Student: Which surface of the target, mammalian NPC intracellular cholesterol transporter 2, does this antibody Fv cover?

Tutor: A largely hydrophobic patch of strands and neighbouring loops. All structures and outcomes here are computed predictions, with no experiment to confirm them.

Student: The target sequence is: MHKGQSYSVNVTFTSSTQSQSSKAVVHGIVMGVAIPFPIPEPDGCKSGISCPIEKDKTYSYLNKLPVKSEYPSIKLVVEWELKDDNDQRLFCWQIPVQIES

The starting heavy chain (HC) and light chain (LC), each numbered sequentially, are: VH: EVKLVESGGGLVKPGGSLKLSCAASGFTLSHSFISWVRQTPEKRLEWVVSIFYGRILDYLDSVKGRFTVSRDNARNILYLQMTSLRSEDTAMYFCARLKISVTDDEYYLDVWGAGTSVTVSS VL: DVLMTQTPLSLPVSLGDQASISCRSSQTLLDVFGDTYLDWFLQKPGQSPKLLIYKVSNRASGVPDRFSGSGSGTDFTLKISRVEAEDLGVYYCFQTLNFPLTFGGGTKLEIK

Here is the predicted structure of the unmutated complex.
Amino acid sequence: MHKGQSYSVNVTFTSSTQSQSSKAVVHGIVMGVAIPFPIPEPDGCKSGISCPIEKDKTYSYLNKLPVKSEYPSIKLVVEWELKDDNDQRLFCWQIPVQIES
Amino acid sequence: EVKLVESGGGLVKPGGSLKLSCAASGFTLSHSFISWVRQTPEKRLEWVVSIFYGRILDYLDSVKGRFTVSRDNARNILYLQMTSLRSEDTAMYFCARLKISVTDDEYYLDVWGAGTSVTVSS
Amino acid sequence: DVLMTQTPLSLPVSLGDQASISCRSSQTLLDVFGDTYLDWFLQKPGQSPKLLIYKVSNRASGVPDRFSGSGSGTDFTLKISRVEAEDLGVYYCFQTLNFPLTFGGGTKLEIK
């Protein structure tokens, strides 16, 4: 991943629960430690998901991951969680990435 | 010239406090991966805390709630505030920089200070 | 916590001998990128530790080629092909994959 660019994120999942809302929480995992990674649109219901979410229904979550120029050049794991009304995971997506100039 | 200098060690009684300093020159602490590492009288090396671009990554479990890292970015100094000190905290305290170079595939503690001694004794 | 076990605790040698030091980790040191985070340090009396080997087998700048590292997964070895007087001290293995970061217990290399 190169600094100053945004990368598309597309996650397909089937919900195990009903939920009125959804919230994305993103972390960068550095040496096993989760560091908060703010994203511009944390509302999953504005990210390709028609809320309310129904149990056993399949959804596509669509968003972008901005890579800012001030980020360090490192290898890390991006952990992207989408959470329901009860703060339970609807999905957890992990991808190893390398941030470069 | 990249350099780390620790200071502030001394003799304290159990339950006491000390504040250690780690002064950096030749690079910027706020854009670095810095760790405190201590060496016991038995010569065991023990990692204590790491800070990465101003964010504390983790503390050693036995020091959580008792040790706190802080910084003075203008002076390029990292501090380790130690409270509720115990005899097992007796050690030589080093600060060390973890070098990260994705281009050169490097990831290791490359710069160490000479250490500052802490003795916790009745 | 990743336990790092070094053997032997003490290694007496004659100058010119080959020396071999073992380090075993309680879990793999291989990350998702295919890197293995096992380093070796030498600490001479009265000095701070100095890096010898990083990522299993890479010699740090200025480290003589008589030092070599090998291993994978949980089993690692540091070898010194011909021990010199300047090689005496305590050797530590170290892992940087998981917090808490952990060192081996040390191996003292000393002259018989």

The first step is LC F99Y, in CDR-L3, where Phe99 rests against the target's Met31 and Val33. What happens?

Tutor: It is predicted to be damaging, so the start remains the working design. The variant has no reliable pose. A hydroxyl may be unwelcome beside these nonpolar side chains.

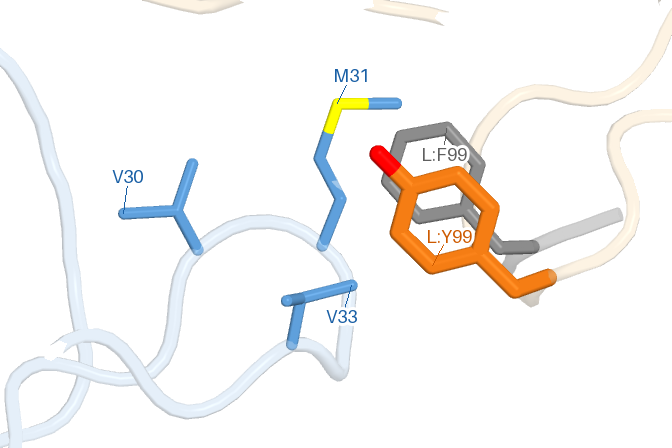
LC F99Y, laid onto the earlier pose near target Val30, Met31 and Val33, with the old side chain gray, the new one orange and the target blue. Here and below, any dashes link polar atoms that lie close in one sampled model; the description keeps to bonds found in a majority of the models.

Student: What about HC L57F with HC V102Y? Leu57 contacts target Val33, and Val102 meets target Ile74 and Gln98.

Tutor: The pair is predicted to be damaging, and the placement becomes uncertain. Rings may crowd sites suited to smaller side chains, though either substitution could be responsible.

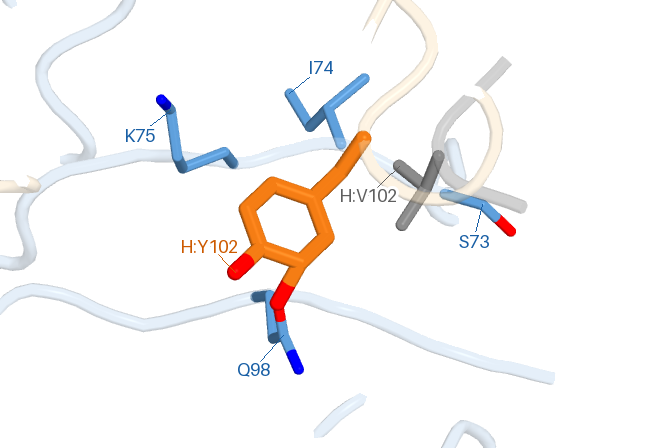
HC V102Y beside target Ser73, Ile74, Lys75 and Gln98.

Student: LC Phe33, in CDR-L1, lies across target Lys75, Leu76, Pro96 and Val97. How does LC F33R fare?

Tutor: The prediction is a damaging one, with no dependable pose. Arginine probably covers this surface less well than a ring, and it brings positive charge near Lys75.

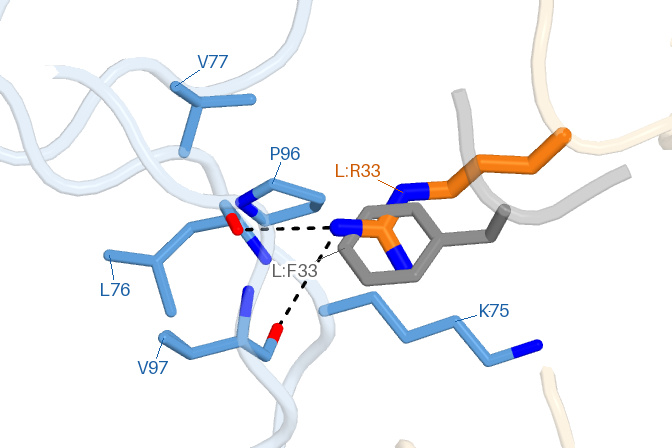
LC F33R with target Lys75, Leu76, Val77, Pro96 and Val97.

Student: And HC Y53N, in CDR-H2, where the tyrosine leans on target Pro72?

Tutor: That is predicted to be damaging, and the complex is left ill-defined. Aromatic rings stack well on proline, and asparagine likely offers too little surface.

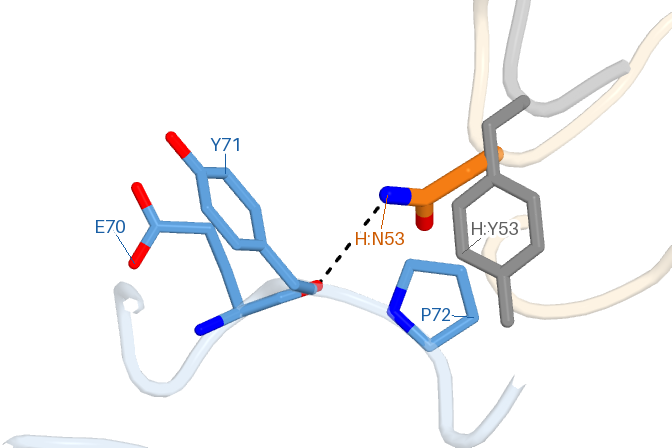
HC Y53N near target Glu70, Tyr71 and Pro72.

Student: Next come HC F52L, HC Y53D and LC T96D. On the target, Phe52 contacts Pro72 and Ile74, Tyr53 contacts Pro72, and Thr96 grazes Met31.

Tutor: Together they are predicted to be damaging, and no clear pose emerges. Carboxylates beside nonpolar residues are plausible culprits, but the three effects cannot be separated.

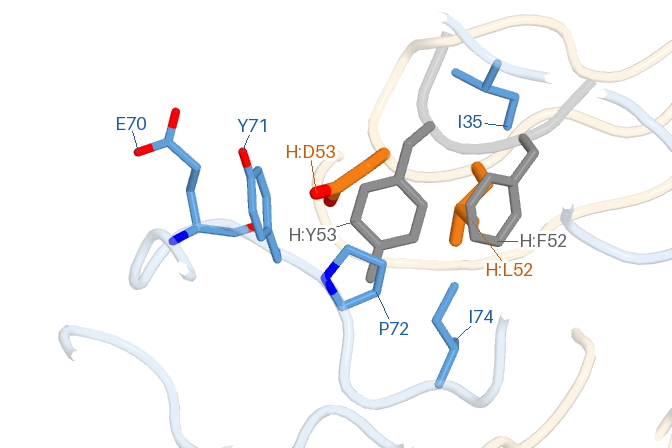
HC F52L and Y53D among target Ile35, Glu70, Tyr71, Pro72 and Ile74.

Student: LC Leu101 only brushes target Met31. What does LC L101W do?

Tutor: It is predicted to be tolerated, with no real change, so the working design keeps leucine. Tryptophan settles against Met31, which suggests spare room but little reward for filling it.

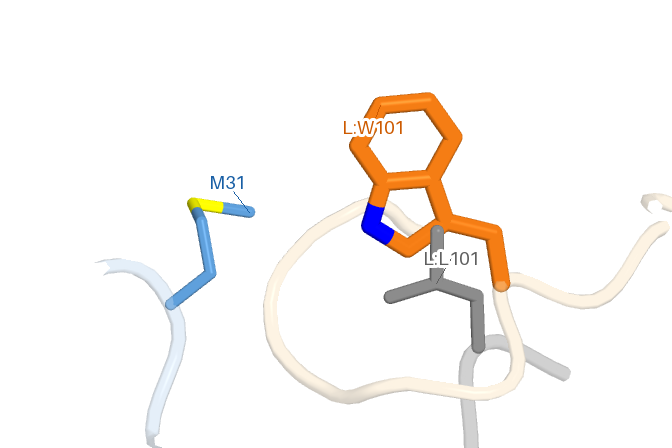
LC L101W next to target Met31.

Student: LC Asn98 also just reaches target Met31. How about LC N98Q?

Tutor: This substitution is predicted to be advantageous and enters the working design. The longer amide still only skims Met31, so the contacts do not explain the gain.

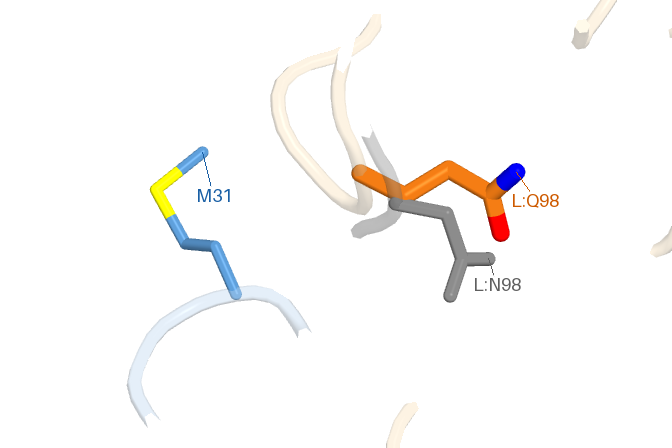
LC N98Q next to target Met31.

Student: Now HC Y53F, HC Y107W and LC L101Y. Tyr53 sits on target Pro72, Tyr107 currently has no stable contact, and Leu101 now presses on target Met31.

Tutor: The set is predicted to be damaging, with an unresolved pose. Added bulk or the lost Tyr53 hydroxyl might matter; none is isolated.

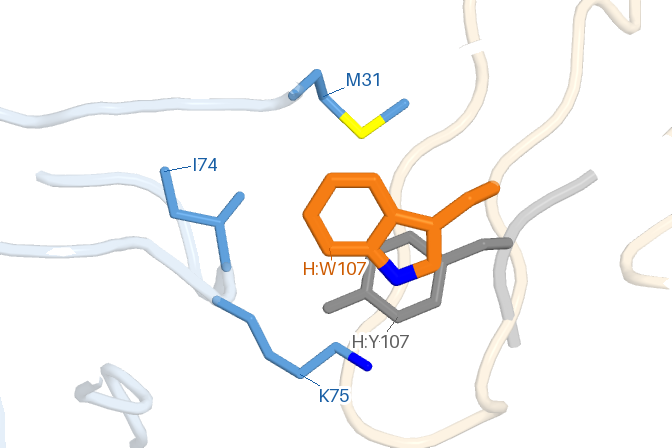
HC Y107W with target Met31, Ile74 and Lys75.

Student: What of HC V102F, LC F33S and LC L97V? Val102 touches target Ser73, Ile74 and Gln98, Phe33 spans target Lys75, Leu76, Pro96 and Val97, and Leu97 grazes Met31.

Tutor: These are predicted to be severely damaging, and no trustworthy pose remains. Serine would give up the broad cover of LC Phe33, while a ring at HC 102 may crowd the target. The blame could be shared.

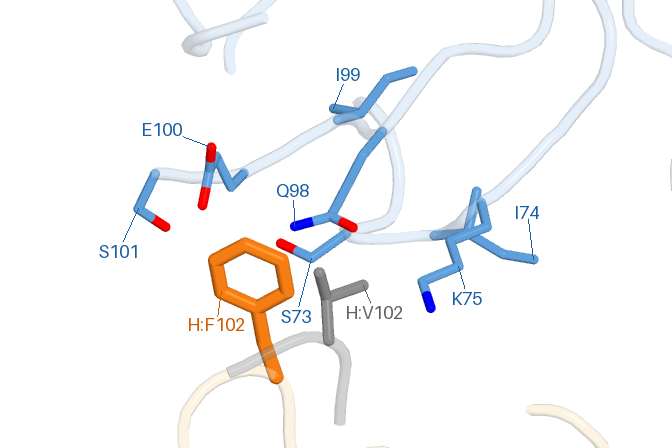
HC V102F, laid onto the earlier pose, near target Ser73, Ile74, Lys75 and Gln98.

Student: Suppose HC Y53N is made in the present working design, where Tyr53 still meets target Pro72?

Tutor: Here it is predicted to be strongly damaging, again without a settled pose. Two backgrounds now suggest that the tyrosine's contact with proline matters.

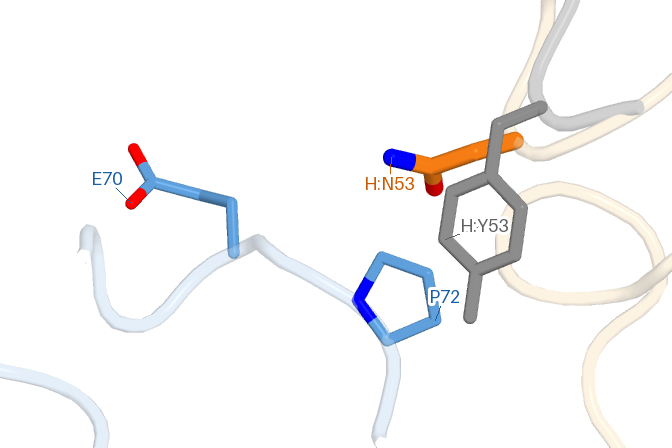
HC Y53N beside target Glu70 and Pro72.

Student: HC Leu57 now lies against target Val33 and Ile35. What follows from HC L57E?

Tutor: A highly damaging effect is predicted, and the docking is unreliable. Glutamate would probably shed water against these hydrocarbon side chains without gaining a charged partner.

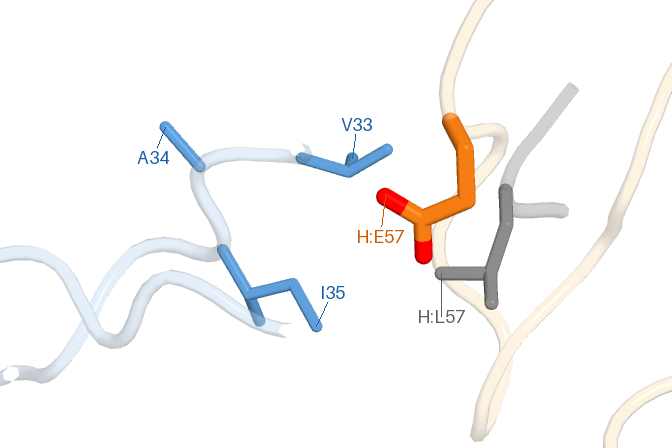
HC L57E facing target Val33, Ala34 and Ile35.

Student: Then LC L97F with LC F99Y? Leu97 skims target Met31, and Phe99 contacts Met31 and Val33.

Tutor: The combination is predicted to be damaging. Tyr99 keeps both contacts, Phe97 brushes target Met31 and Gly32, and HC Tyr107 gains contact with target Lys75. These contacts do not account for the loss, although both designs with LC Tyr99 fall behind.

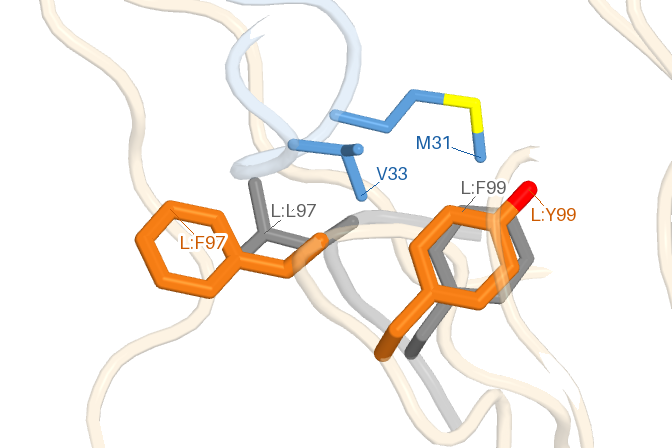
LC F99Y and L97F with target Met31 and Val33.

Student: Consider HC F52L, HC T103P and LC F99L. Phe52 meets target Pro72 and Ile74, Thr103 has no lasting contact, and Phe99 meets target Met31 and Val33.

Tutor: The trio is predicted to be advantageous, and all three join the working design. Both leucines keep the contacts of the rings they replace, and LC Leu99 adds a backbone-to-backbone hydrogen bond with Met31. Pro103 makes no steady contact. Smaller side chains may allow a closer fit, and proline may stiffen CDR-H3, but none can be credited alone.

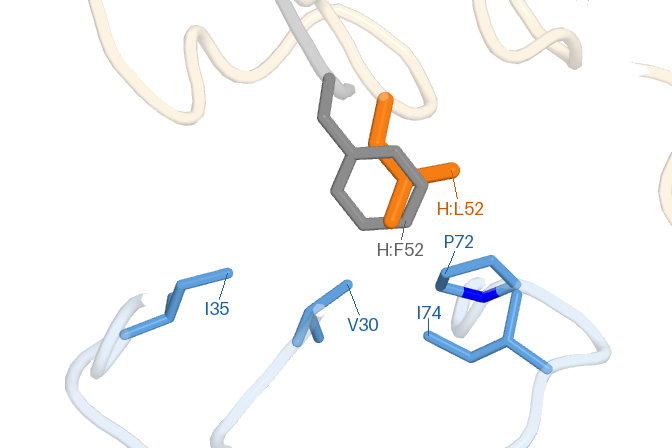
HC F52L among target Val30, Ile35, Pro72 and Ile74.

Student: LC Gln98 lightly touches target Met31 and Gly32. What about LC Q98T?

Tutor: Threonine is predicted to be tolerated, leaving things about level, so glutamine stays. Thr98 hydrogen-bonds to the Met31 backbone, perhaps merely replacing a bond to water.

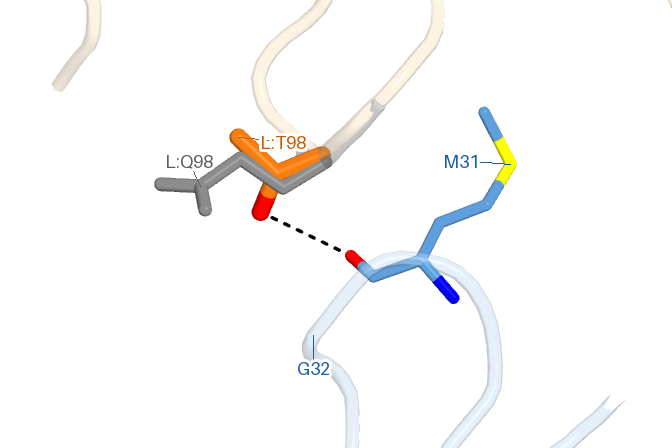
LC Q98T beside target Met31 and Gly32.

Student: And HC L52E, where the leucine sits against target Pro72 and Ile74?

Tutor: That is predicted to be very damaging, with no convincing pose. The site accepts phenylalanine or leucine, so burying a charge is the likely problem.

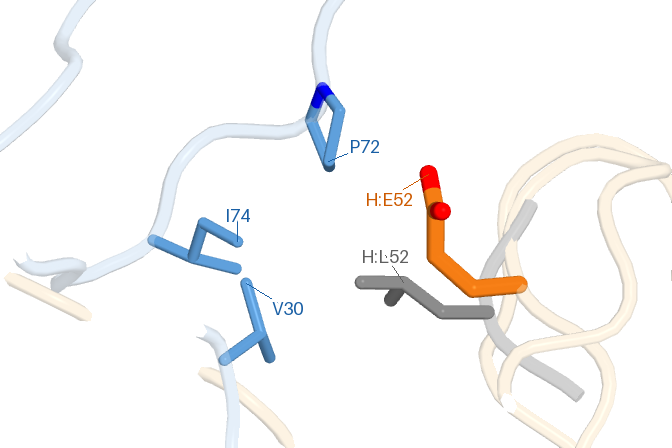
HC L52E near target Val30, Pro72 and Ile74.

Student: How do HC K99Y and LC T96H fare? Lys99 has no consistent target contact, and Thr96 grazes target Met31.

Tutor: They are predicted to be advantageous, and the working design takes both. Tyr99 forms no stable contact and His96 only brushes Met31, so the contacts offer no explanation. Indirect support of the loops is possible.

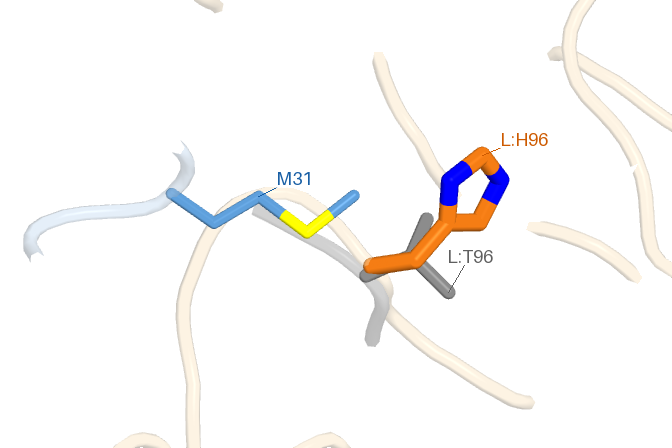
LC T96H next to target Met31.

Student: What about HC S101D, LC Y37L and LC H96N? Ser101 has no steady contact, Tyr37 hydrogen-bonds to target Lys75, and His96 skims target Met31.

Tutor: The group is predicted to be tolerated, with little net change, and is not carried forward. Asp101 and Leu37 make no lasting contacts, and Asn96 still grazes Met31. The Tyr37 hydrogen bond may be dispensable, unless another substitution offsets its loss.

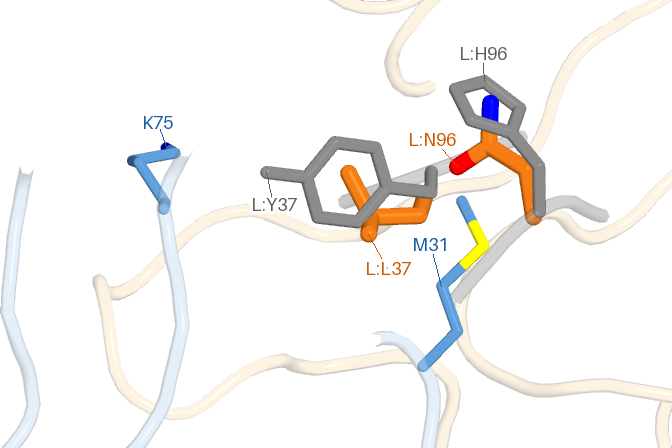
LC Y37L and H96N with target Met31 and Lys75.

Student: And HC Y53K with LC L99F? Tyr53 rests on target Pro72, while Leu99 contacts target Met31 and Val33 and bonds to the Met31 backbone.

Tutor: The predicted effect is heavily damaging, and the pose becomes doubtful. Lysine removes the ring from Pro72, and phenylalanine may disturb the backbone bond. Earlier working designs carried LC Phe99, so I suspect the lysine more.

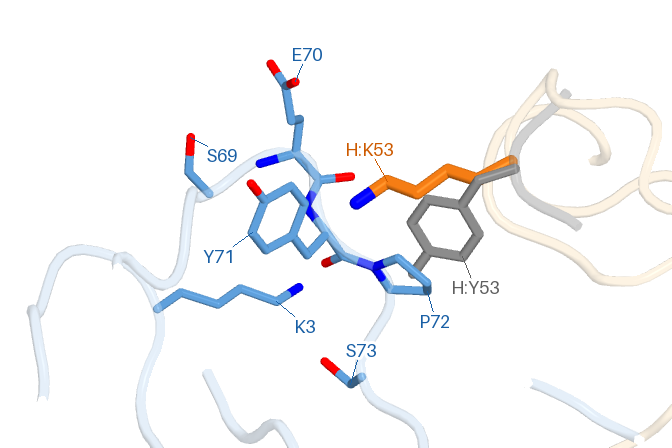
HC Y53K near target Ser69, Glu70, Tyr71, Pro72 and Ser73.

Student: Which design comes out best overall?

Tutor: The one with HC F52L, K99Y and T103P and LC T96H, N98Q and F99L. It is predicted to be far better than the start, though its modelled interface is only moderately confident.

Its sequences are: VH: EVKLVESGGGLVKPGGSLKLSCAASGFTLSHSFISWVRQTPEKRLEWVVSILYGRILDYLDSVKGRFTVSRDNARNILYLQMTSLRSEDTAMYFCARLYISVPDDEYYLDVWGAGTSVTVSS VL: DVLMTQTPLSLPVSLGDQASISCRSSQTLLDVFGDTYLDWFLQKPGQSPKLLIYKVSNRASGVPDRFSGSGSGTDFTLKISRVEAEDLGVYYCFQHLQLPLTFGGGTKLEIK

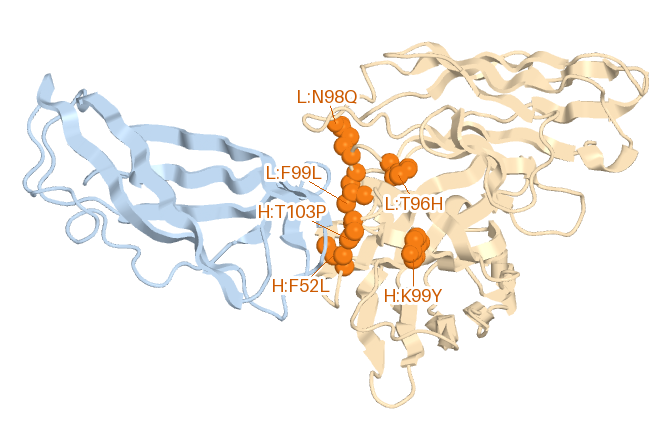
The whole final complex, with the target pale blue, the binder pale orange and side chains that differ from the start as orange spheres.

Student: So what does this target want from a binder?

Tutor: The predictions favor nonpolar cover with a polar rim. That means tyrosine at HC 53 on target Pro72, leucine at HC 52 against Pro72 and Ile74, and phenylalanine at LC 33 across Lys75, Pro96, Val97 and Gln98. Leucine suits LC 99, beside target Met31 and Val33, although both new leucines gain only as part of a group. HC Phe33 adds cover on Met31, and HC Ile100 and Val102 on Ile74.

Target Lys75 takes the polar partners: salt bridges from HC Asp105 and LC Asp35, a hydrogen bond from LC Tyr37, and one to its backbone from HC Tyr107. Their individual worth is not established.

The predictions disfavor glutamate at HC 52 or 57, replacing HC Tyr53 or LC Phe33 with small polar or charged residues, and tyrosine at LC 99. Rings at HC 102 also look unpromising, though they appear only in combinations.